The target is a HicB-like antitoxin of toxin-antitoxin system domain-containing protein from Rhodospirillales.

Target sequence: MQKTFPVVIETDEAGGYSAFFPDLPGCAGAGDTVEECYSDATQALVMHLAGMLEDGDPIPDATRLADVVVDDDVQVADLLLVTATVPGRKTRINTTLDSALLAAIDGVTTNRSAFLEDAALAELKRRNSAP

Starting minibinder sequence: EVFLFFYDKNGNLLMRARISEENAERLISAGKSGLRVELEYDPDVEPPRPEDEDIEVAPKMERALIRIGRQALRAAGFSPEELKGLSIRPVRRR

Modelled complex:
Amino acid sequence: MQKTFPVVIETDEAGGYSAFFPDLPGCAGAGDTVEECYSDATQALVMHLAGMLEDGDPIPDATRLADVVVDDDVQVADLLLVTATVPGRKTRINTTLDSALLAAIDGVTTNRSAFLEDAALAELKRRNSAP
Amino acid sequence: EVFLFFYDKNGNLLMRARISEENAERLISAGKSGLRVELEYDPDVEPPRPEDEDIEVAPKMERALIRIGRQALRAAGFSPEELKGLSIRPVRRR
């Protein structure tokens, strides 16, 4: 799934750029340019959200960019949105499928679970865009 | 282990945070990809030990860590004024 959060990129007289996320304490990035800092913050966001999912922590709602409040001692270089793709939690399910269908699936993949997940995602996308 | 010790402008120790060993390598190697700092607030704030080894952190990283510490301390009820001049001392503990 994809998650989007606002990031604050700041700088000061010492140079370089720093990124922090108002909604995600402890998630930070840095770089020598705004672009490098943004890329670093994006990687930090992916890792931070993955860790929260692994620990079973709920992912907070994102603050709208327009609603972000930044302390007056922050020298803002940019206020941007960062999107990260977060791996979903796996949940074991039990299901029954036609045996001929299972054989056909096993004939084209060595990973039945991944195949079924991809097929389910494709069908959901089709339904979301179908008339 | 890596710890971050946060001090107010008067030198009072306010908070200690732990950084996982994985994230500690990113902190020390400024400019490497992705920094995730997992702050563990310790209600029994212990001062640095004599054997703790200071770590040098690039200014851009220090700024980011100070901002993260301010986020945690603001959540704990500190005002922005109380956190003016917040500083950090990152150390490696054996």
């Amino acid at each position: 799934m994809q998650k989007t959060f606002p990031v604050v990129i700041e700088t000061d007289e010492a140079g370089g750029y720093s990124a922090f996320f108002p909604d995600l304490p402890g998630c930070a990035g840095a770089g020598d340019t705004v672009e490098e800092c943004y890329s670093d913050a994006t990687q930090a966001l992916v890792m931070h959200l993955a860790g929260m999912l692994e620990d079973g922590d709920p992912i907070p709602d994102a603050t709208r960019l327009a609603d972000v409040v930044v302390d007056d001692d922050v020298q803002v270089a940019d206020l941007l949105l960062v999107t990260a793709t977060v791996p979903g939690r796996k949940t074991r399910i039990n299901t029954t499928l036609d045996s001929a269908l299972l054989a056909a699936i096993d004939g084209v993949t060595t990973n039945r679970s991944a195949f079924l997940e991809d097929a389910a995602l494709a069908e959901l996308k089709r339904r979301n865009s179908a008339p | 282990e890596v710890f971050l010790f946060f001090y107010d402008k008067n030198g009072n120790l306010l908070m200690r945070a732990r950084i996982s060993e994985e994230n500690a390598e990113r902190l020390i190697s400024a400019g490497k990809s992705g920094l995730r700092v997992e702050l563990e607030y310790d209600p029994d704030v212990e001062p640095p030990r004599p054997e703790d080894e200071d770590i040098e952190v690039a200014p851009k990283m220090e700024r980011a860590l100070i901002r993260i510490g301010r986020q945690a301390l603001r959540a704990a009820g500190f005002s922005p004024e109380e956190l003016k001049g917040l500083s950090i001392r990152p150390v490696r503990r054996r």

The structures and binding effects described here, however plausible, are computed predictions and not measurements.

## Variant 1

Q: Would swapping the binder's Ala64 to Asn hurt its grip on the target?

A: Yes, it is predicted to weaken binding greatly. Ala64, in helix 2, lightly touches the target's Ser18, Ala28 and Gly29, and with Asn no reliable complex emerges. There may be room here for only a small side chain. The starting design remains the parent sequence, on which new variants are built.

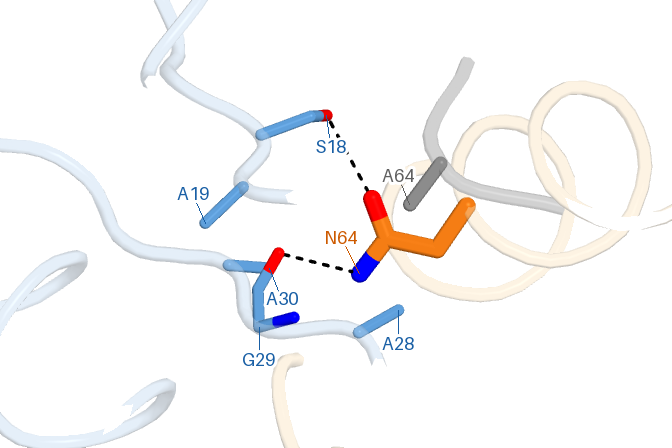
Ala64 to Asn near target Ser18, Ala28 and Gly29, with the old side chain gray, the new one orange and target residues blue. In every panel, a dashed line is a polar contact in that particular model; a bond that most other predictions lack is treated as absent in the text.

## Variant 2

Q: For binding, is the variant with Glu22 to Asp, Leu35 to Phe and Arg74 to Trp an upgrade or a downgrade?

A: A large predicted downgrade. In the parent sequence, Glu22 has no lasting target contact, loop residue Leu35 pairs backbones with target Ala28, and Arg74 forms a salt bridge with target Asp71. The variant cannot be placed with confidence, so added bulk and lost charge both remain suspects.

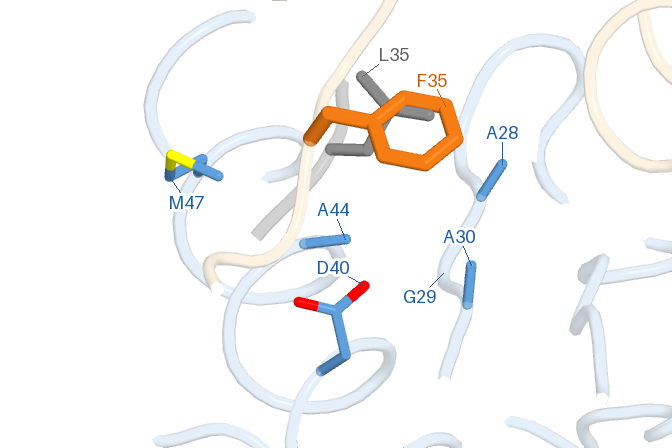
Leu35 to Phe, with target Ala28, Asp40, Ala44 and Met47.

## Variant 3

Q: What happens to binding when the binder carries Arg36 to Lys, Arg63 to Gly and Gln71 to Leu?

A: Predicted binding deteriorates sharply, leaving no convincing bound structure. Arg36 normally meets target Met47 and His48, Arg63 makes a polar network around target Asp12 and Ser18, and Gln71 hydrogen-bonds to the target's Phe21 backbone. Neither Gly nor Leu offers side-chain hydrogen bonds, which may explain the loss.

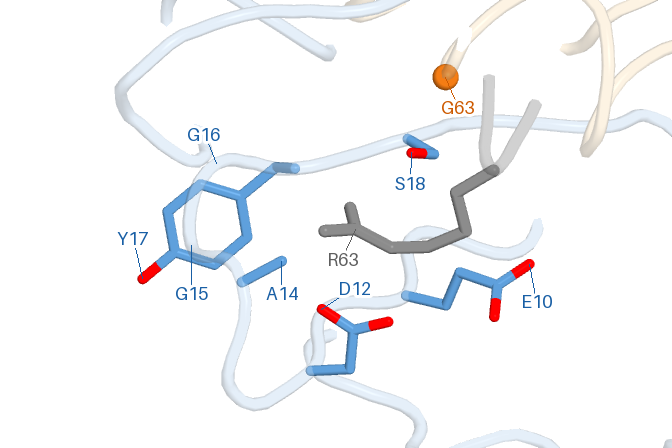
Arg63 to Gly laid onto the parent's pose, with target Glu10, Asp12 and Ser18.

## Variant 4

Q: Would Arg26 to Trp, Pro59 to Leu and Arg67 to Ser hurt how this binder sticks?

A: Yes, they are predicted to hurt badly, and the binder's placement becomes uncertain. Before the swaps, Arg26 rests on target Met47, Pro59 grazes target Ala14, and Arg67 lies against target Phe20 while bridging the target's Glu10 and Asp73. Short, neutral Ser cannot replace those salt bridges, though its share of the damage is unknown.

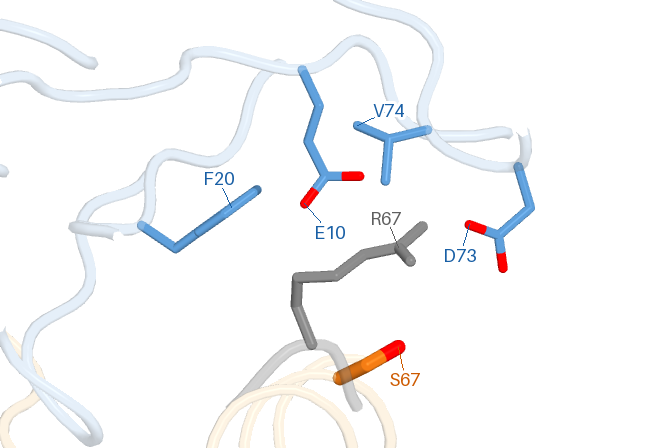
Arg67 to Ser, with target Glu10, Phe20 and Asp73.

## Variant 5

Q: Would the variant with Ile68 to Leu and Gln71 to Phe hurt the binder's grip?

A: Yes, it is expected to weaken binding. Leu68 keeps Ile's contacts with target Gly26 and Ala28. Phe71 leans on target Phe20 and Pro22 but gives up the hydrogen bond to the target's Phe21 backbone, and the binder's Lys60 and Arg63 lose some packing. The new nonpolar contact apparently fails to repay those losses.

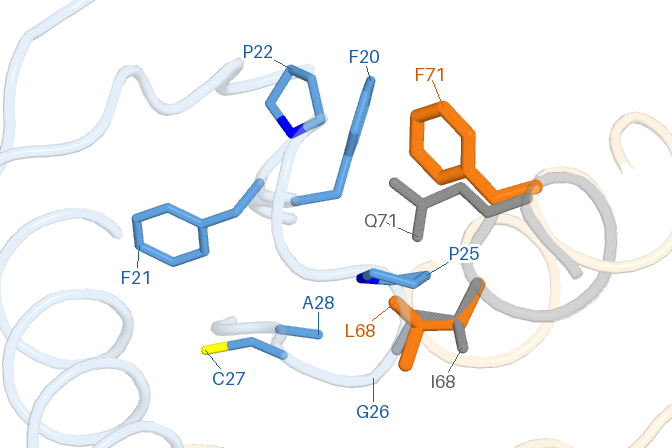
Ile68 to Leu and Gln71 to Phe, with target Phe20, Phe21, Pro22, Gly26 and Ala28.

## Variant 6

Q: Is combining Asn23 to Ser, Leu35 to Ala and Ala64 to Phe an upgrade or a downgrade?

A: A steep downgrade in predicted binding, with no dependable complex. The parent's Asn23 only brushes target Met47, while Leu35 pairs with target Ala28. Phe64 may crowd target Ser18, Ala28 and Gly29, echoing Asn64, but the other swaps could also contribute.

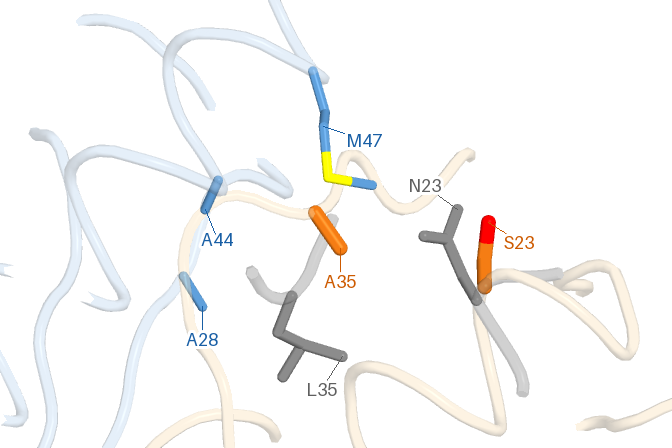
Leu35 to Ala and Asn23 to Ser laid onto the parent's pose, with target Ala28, Ala44 and Met47.

## Variant 7

Q: What happens to binding with Lys60 to Gln, Met61 to Ile and Arg63 to Lys?

A: It is predicted to deteriorate. Neutral Gln60 loses the salt bridge to target Asp32, while position 61 still just skims target Ala30. Lys63 bridges target Glu10 and Asp12 but lacks Arg's hydrogen bonds to target Gly15, Gly16 and Ser18. The binder's Gln71 also releases target Phe21. Together, these helix 2 swaps seem to thin the polar network.

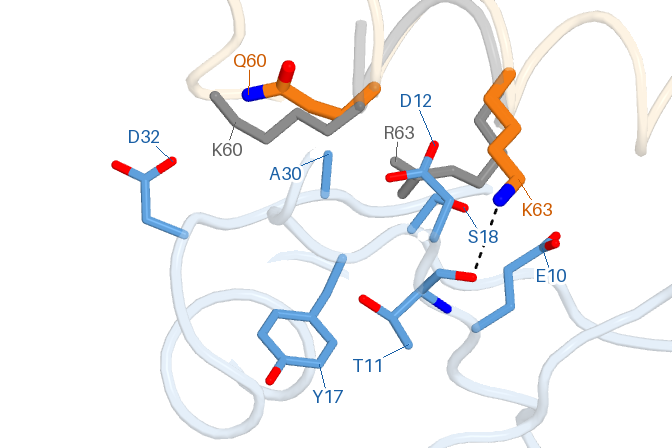
Arg63 to Lys and Lys60 to Gln, with target Glu10, Asp12, Ser18 and Asp32.

## Variant 8

Q: Would Leu35 to Ala, Gln71 to Ala and Lys84 to Gly hurt how the binder sticks?

A: Yes, a severe loss is predicted, with no trustworthy bound arrangement. Lys84 has no stable target partner to lose. Ala71 cannot make Gln's hydrogen bond to target Phe21. Ala35 could in principle still pair backbones with target Ala28, but Leu's side chain may help position the loop.

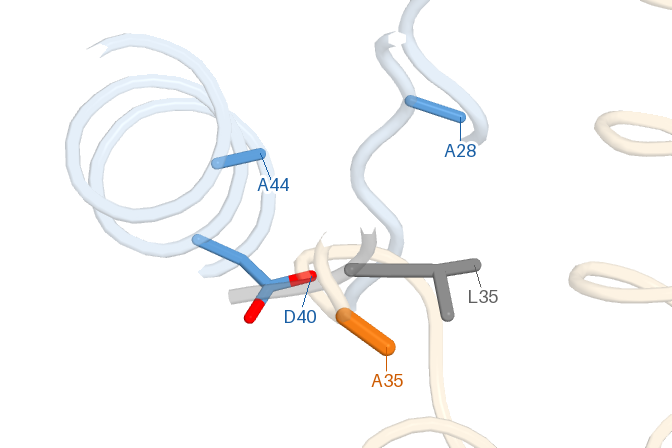
Leu35 to Ala laid onto the parent's pose, with target Ala28, Asp40 and Ala44.

## Variant 9

Q: Would the Arg70 to Lys variant hurt the binder's grip on the target?

A: No, it is predicted to improve it. In helix 2, Arg70 bridges target Asp71 and Asp73, whereas Lys keeps only Asp73. The backbone of binder Lys60 also loses its hydrogen bond to target Ser18. Lys still suits this acidic patch, but the contacts do not explain the gain. This variant becomes the parent sequence.

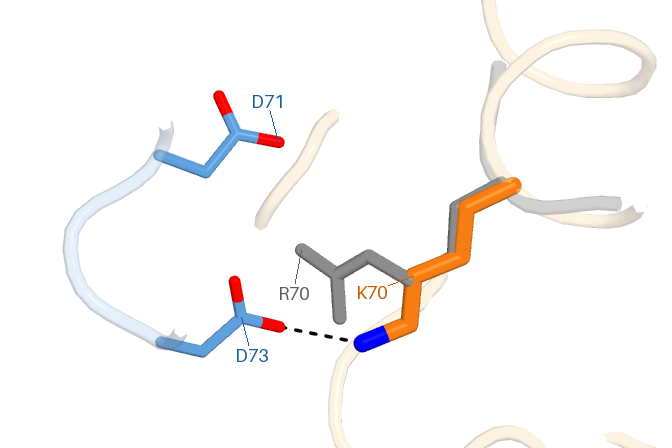
Arg70 to Lys, with target Asp71 and Asp73.

## Variant 10

Q: For binding to the target, is Arg63 to Ser an upgrade or a downgrade?

A: A major predicted downgrade. Arg63 stretches along target Glu10, Thr11 and Asp12, forms a salt bridge with that Asp, and hydrogen-bonds to target Ser18 and the Gly15 and Gly16 backbones. Ser reaches only Asp12. A new hydrogen bond from binder Ser33 to target Gln43 does not compensate, suggesting that Arg's reach and branched, charged tip matter.

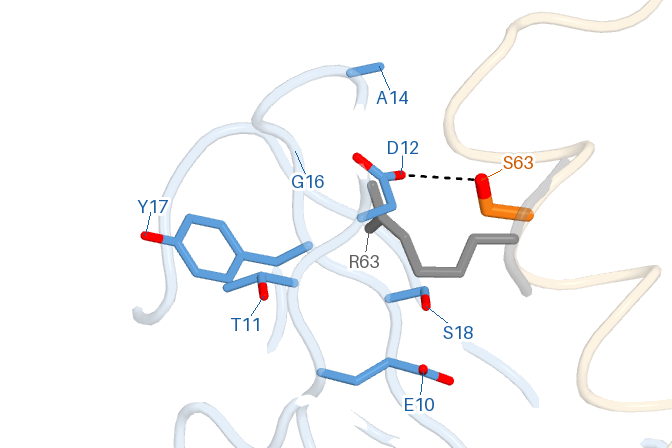
Arg63 to Ser, with target Glu10, Asp12, Gly16 and Ser18.

## Variant 11

Q: What happens when the binder carries Ser33 to Thr, Arg36 to Asn and Lys60 to Arg?

A: Predicted binding stays about level. Thr33 preserves a backbone hydrogen bond to target Asp40, and Arg60 preserves Lys's packing and its salt bridge to target Asp32. Asn36 trades packing against target Met47 and Gly51 for hydrogen bonds to target His48 and the Ala44 backbone. Contacts seem to be kept or fairly exchanged, and the parent sequence stays as it is.

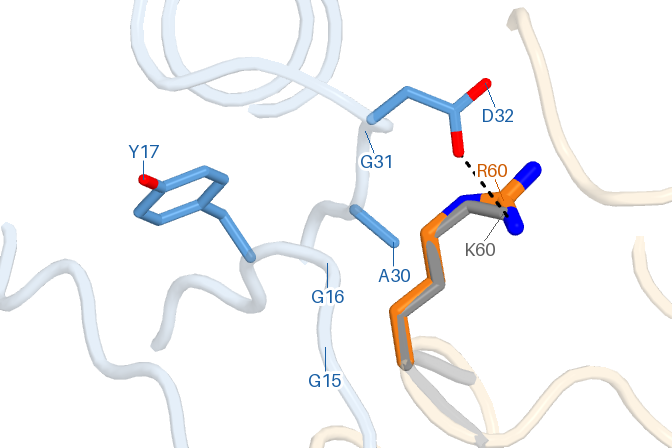
Lys60 to Arg, with target Gly16, Ala30, Gly31 and Asp32.

## Variant 12

Q: Would Arg63 to Asn hurt how this binder sticks to the target?

A: Yes, it is predicted to hurt. Asn touches target Asp12 and hydrogen-bonds to target Ser18, but the salt bridge and the bonds to the target's Gly15 and Gly16 backbones vanish. As with Ser63, binder Lys60 also slips off target Gly16. Polarity alone appears to do only part of Arg's job.

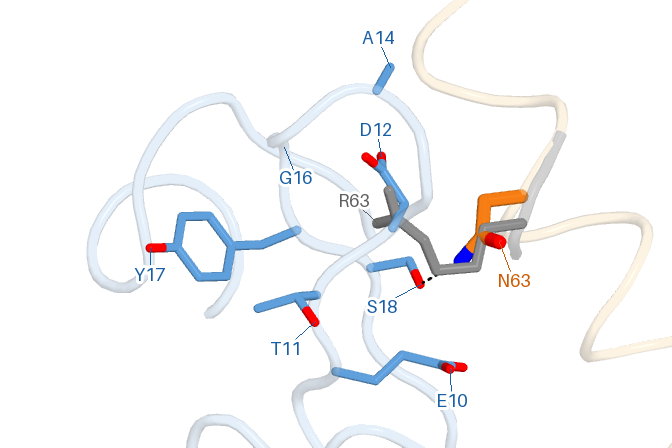
Arg63 to Asn, with target Asp12, Gly16 and Ser18.

## Variant 13

Q: Would the variant with Glu38 to Arg and Met61 to Val hurt the binder's grip?

A: No, the modelled grip improves. Loop residue Glu38 has no steady partner, and in the starting design it sits near the like-charged target Asp55. Arg38 forms a salt bridge with that Asp and hydrogen-bonds to the target's Gly51 backbone. Val61, like Met, only grazes target Ala30. Elsewhere, binder Lys60 regains its bond to target Ser18, and binder Gln71 adds one to target Gly26. The charge reversal is a plausible cause, though it is not tested alone. Both swaps join the parent sequence.

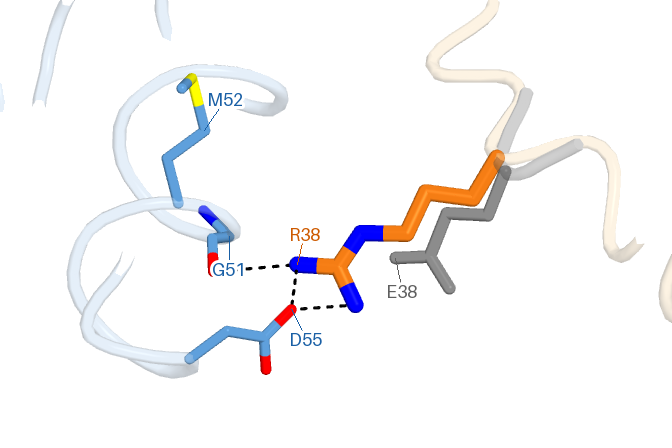
Glu38 to Arg, with target Gly51, Met52 and Asp55.

## Variant 14

Q: Is the variant with Arg26 to Tyr, Arg36 to Ser and Val37 to Ala an upgrade or a downgrade?

A: A predicted upgrade. In helix 1, Arg26 by now hardly reaches target Met47, whereas Tyr hydrogen-bonds to target Asp40 and the Ala30 backbone. Ser36 stays against target Met47 and His48, moving its hydrogen bond from the former to the latter. Ala37 restores backbone pairing with target Gly26, and binder Arg38 gains a salt bridge to target Asp57. Smaller side chains may let the loop settle closer, but no swap can claim the gain alone. All three are carried forward.

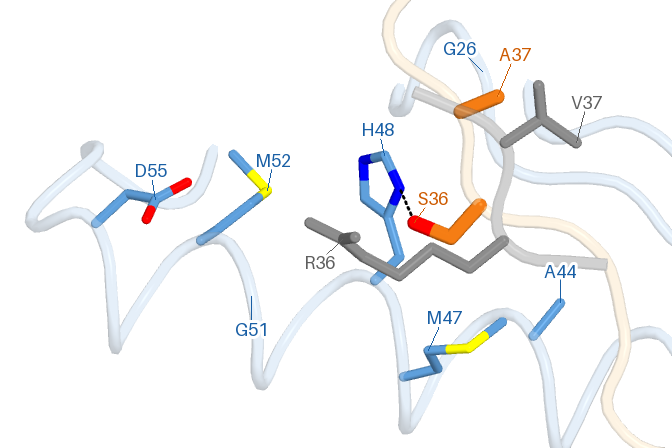
Arg36 to Ser and Val37 to Ala, with target Gly26, Met47 and His48.

## Variant 15

Q: What happens to binding when the binder carries Tyr26 to Leu and Gly31 to Met?

A: It is expected to deteriorate. Leu has no hydroxyl and loses Tyr's bonds to target Ala30 and Asp40. Binder Gly31 lightly touches that same Asp, while Met finds no lasting partner. The binder's Leu35 also unpairs from target Ala28, so the disturbance seems to spread along the loop.

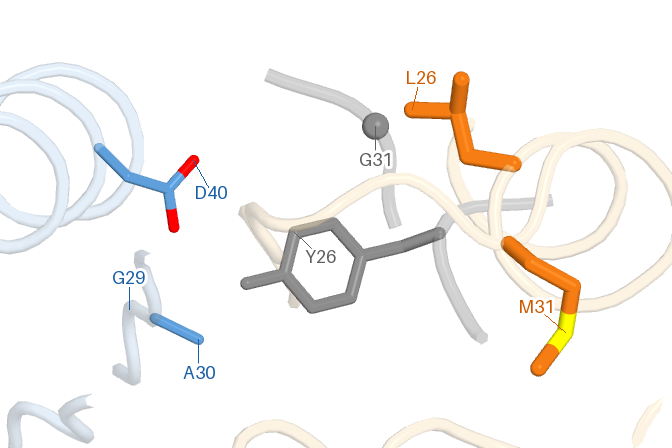
Tyr26 to Leu and Gly31 to Met, with target Gly29, Ala30 and Asp40.

## Variant 16

Q: Would Ser36 to Leu and Arg67 to Ile hurt how the binder sticks?

A: Yes, predicted binding falls a long way. Leu36 leaves target Met47 and His48. Ile67 still rests on target Phe20 but cannot form Arg's salt bridges with target Glu10 and Asp73. The binder shifts, and its Tyr26 and Gly34 lose hydrogen bonds. Nonpolar side chains appear to suit at least one of these sites poorly.

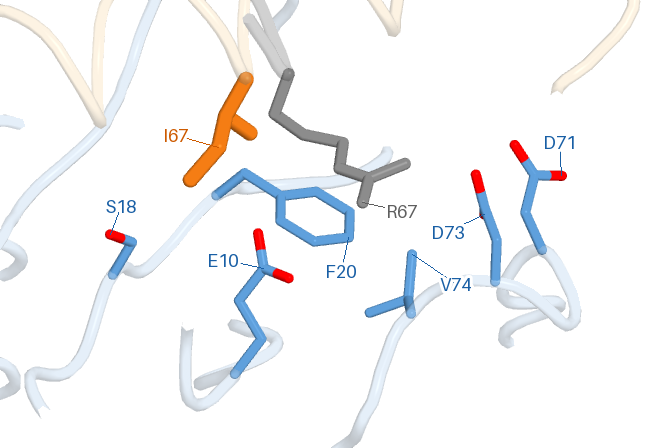
Arg67 to Ile, with target Glu10, Ser18, Phe20 and Asp73.

## Variant 17

Q: Would Pro59 to Met, Arg67 to Pro and Arg74 to Tyr loosen the binder's grip?

A: Yes, drastically in the prediction, which finds no credible docked position. The parent's Pro59 sits against target Ala14, and Arg74 now only brushes target Asp71. Pro67 removes the charge that pairs with target Glu10 and Asp73 and, lacking a backbone NH, may also distort helix 2.

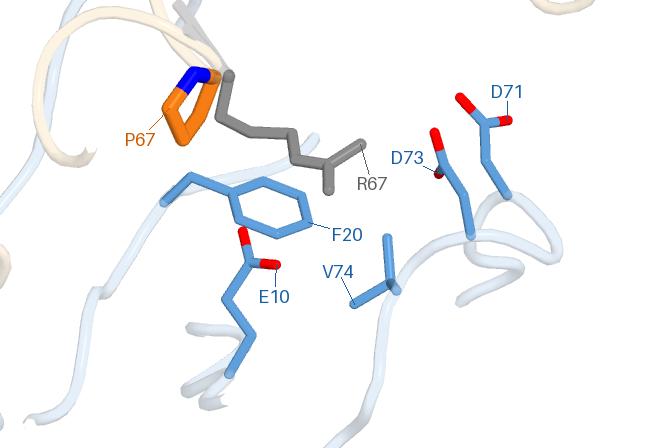
Arg67 to Pro laid onto the parent's pose, with target Glu10, Phe20 and Asp73.

## Variant 18

Q: Is combining Leu35 to Asp, Ala37 to Val and Lys70 to Glu an upgrade or a downgrade?

A: A large computed downgrade. Positions 35 and 37 lose their backbone pairing with target Ala28 and Gly26, and Glu70 replaces a salt bridge with a like charge beside target Asp73. A loosened loop and charge repulsion could both be responsible.

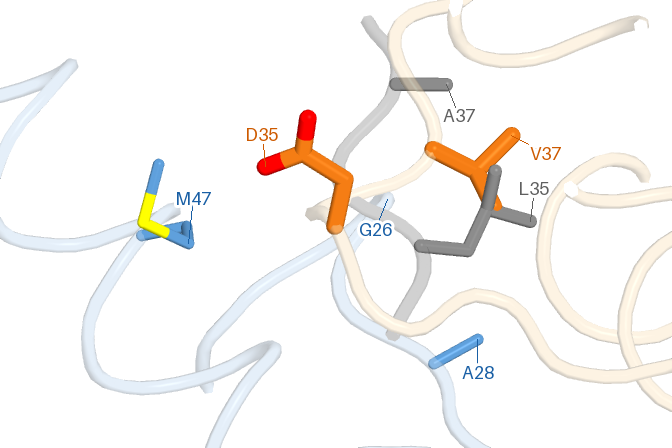
Leu35 to Asp and Ala37 to Val, with target Gly26, Ala28 and Met47.

## Variant 19

Q: What happens to binding with Lys32 to Asp, Leu35 to Met and Arg67 to Lys?

A: It is predicted to deteriorate greatly, with no clear binding mode. Binder Lys32 lies near target Asp40 and Gln43, where an acid may be repelled. Met35 may fit against target Ala28 differently from Leu, and Lys67 may not span target Glu10 and Asp73 as Arg does. These possibilities cannot be separated.

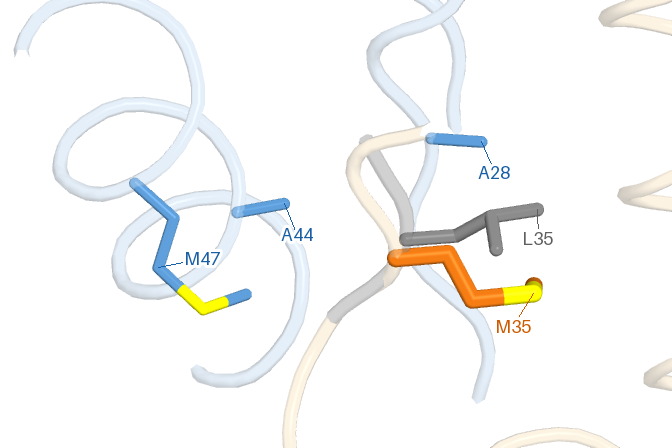
Leu35 to Met, with target Ala28, Ala44 and Met47.

## What the target wants

The best design is variant 14, predicted to bind far better than the start. It carries Arg26 to Tyr, Arg36 to Ser, Val37 to Ala, Glu38 to Arg, Met61 to Val and Arg70 to Lys.

Final sequence: EVFLFFYDKNGNLLMRARISEENAEYLISAGKSGLSARLEYDPDVEPPRPEDEDIEVAPKVERALIRIGKQALRAAGFSPEELKGLSIRPVRRR

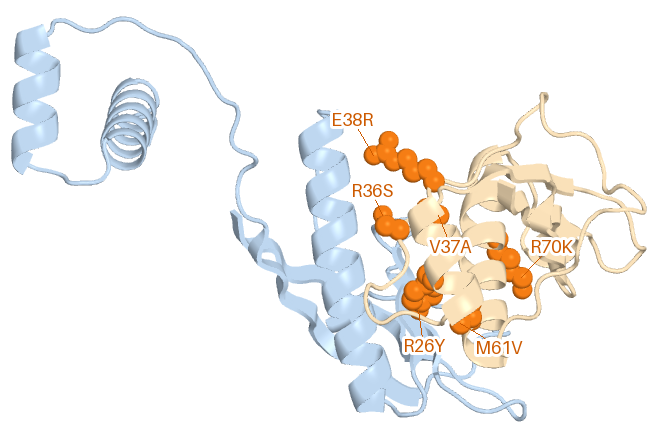
The final complex, with the target pale blue, the binder pale orange and side chains that differ from the start as orange spheres.

The predictions favor a positively charged face on helix 2: Lys or Arg at 60 for target Asp32, Arg63 for target Asp12 and the nearby backbone, Arg67 for target Glu10 and Asp73, and Lys70 for target Asp73. Single swaps directly support Arg63, Lys70 and a small Ala64. Gln71, which hydrogen-bonds to the target's backbone, has support only from combined swaps.

Combined swaps likewise favor Tyr26 facing target Asp40 and a binder loop whose Leu35 and Ala37 pair with the target's backbone. In that loop, they favor a polar residue at 36 beside target His48, and Arg38 facing target Asp55 and Asp57.

The predictions argue against shortening the binder's Arg63, enlarging Ala64, disturbing Leu35 or Arg67, placing acids opposite the target's acids, and trading hydrogen-bonding side chains for nonpolar bulk.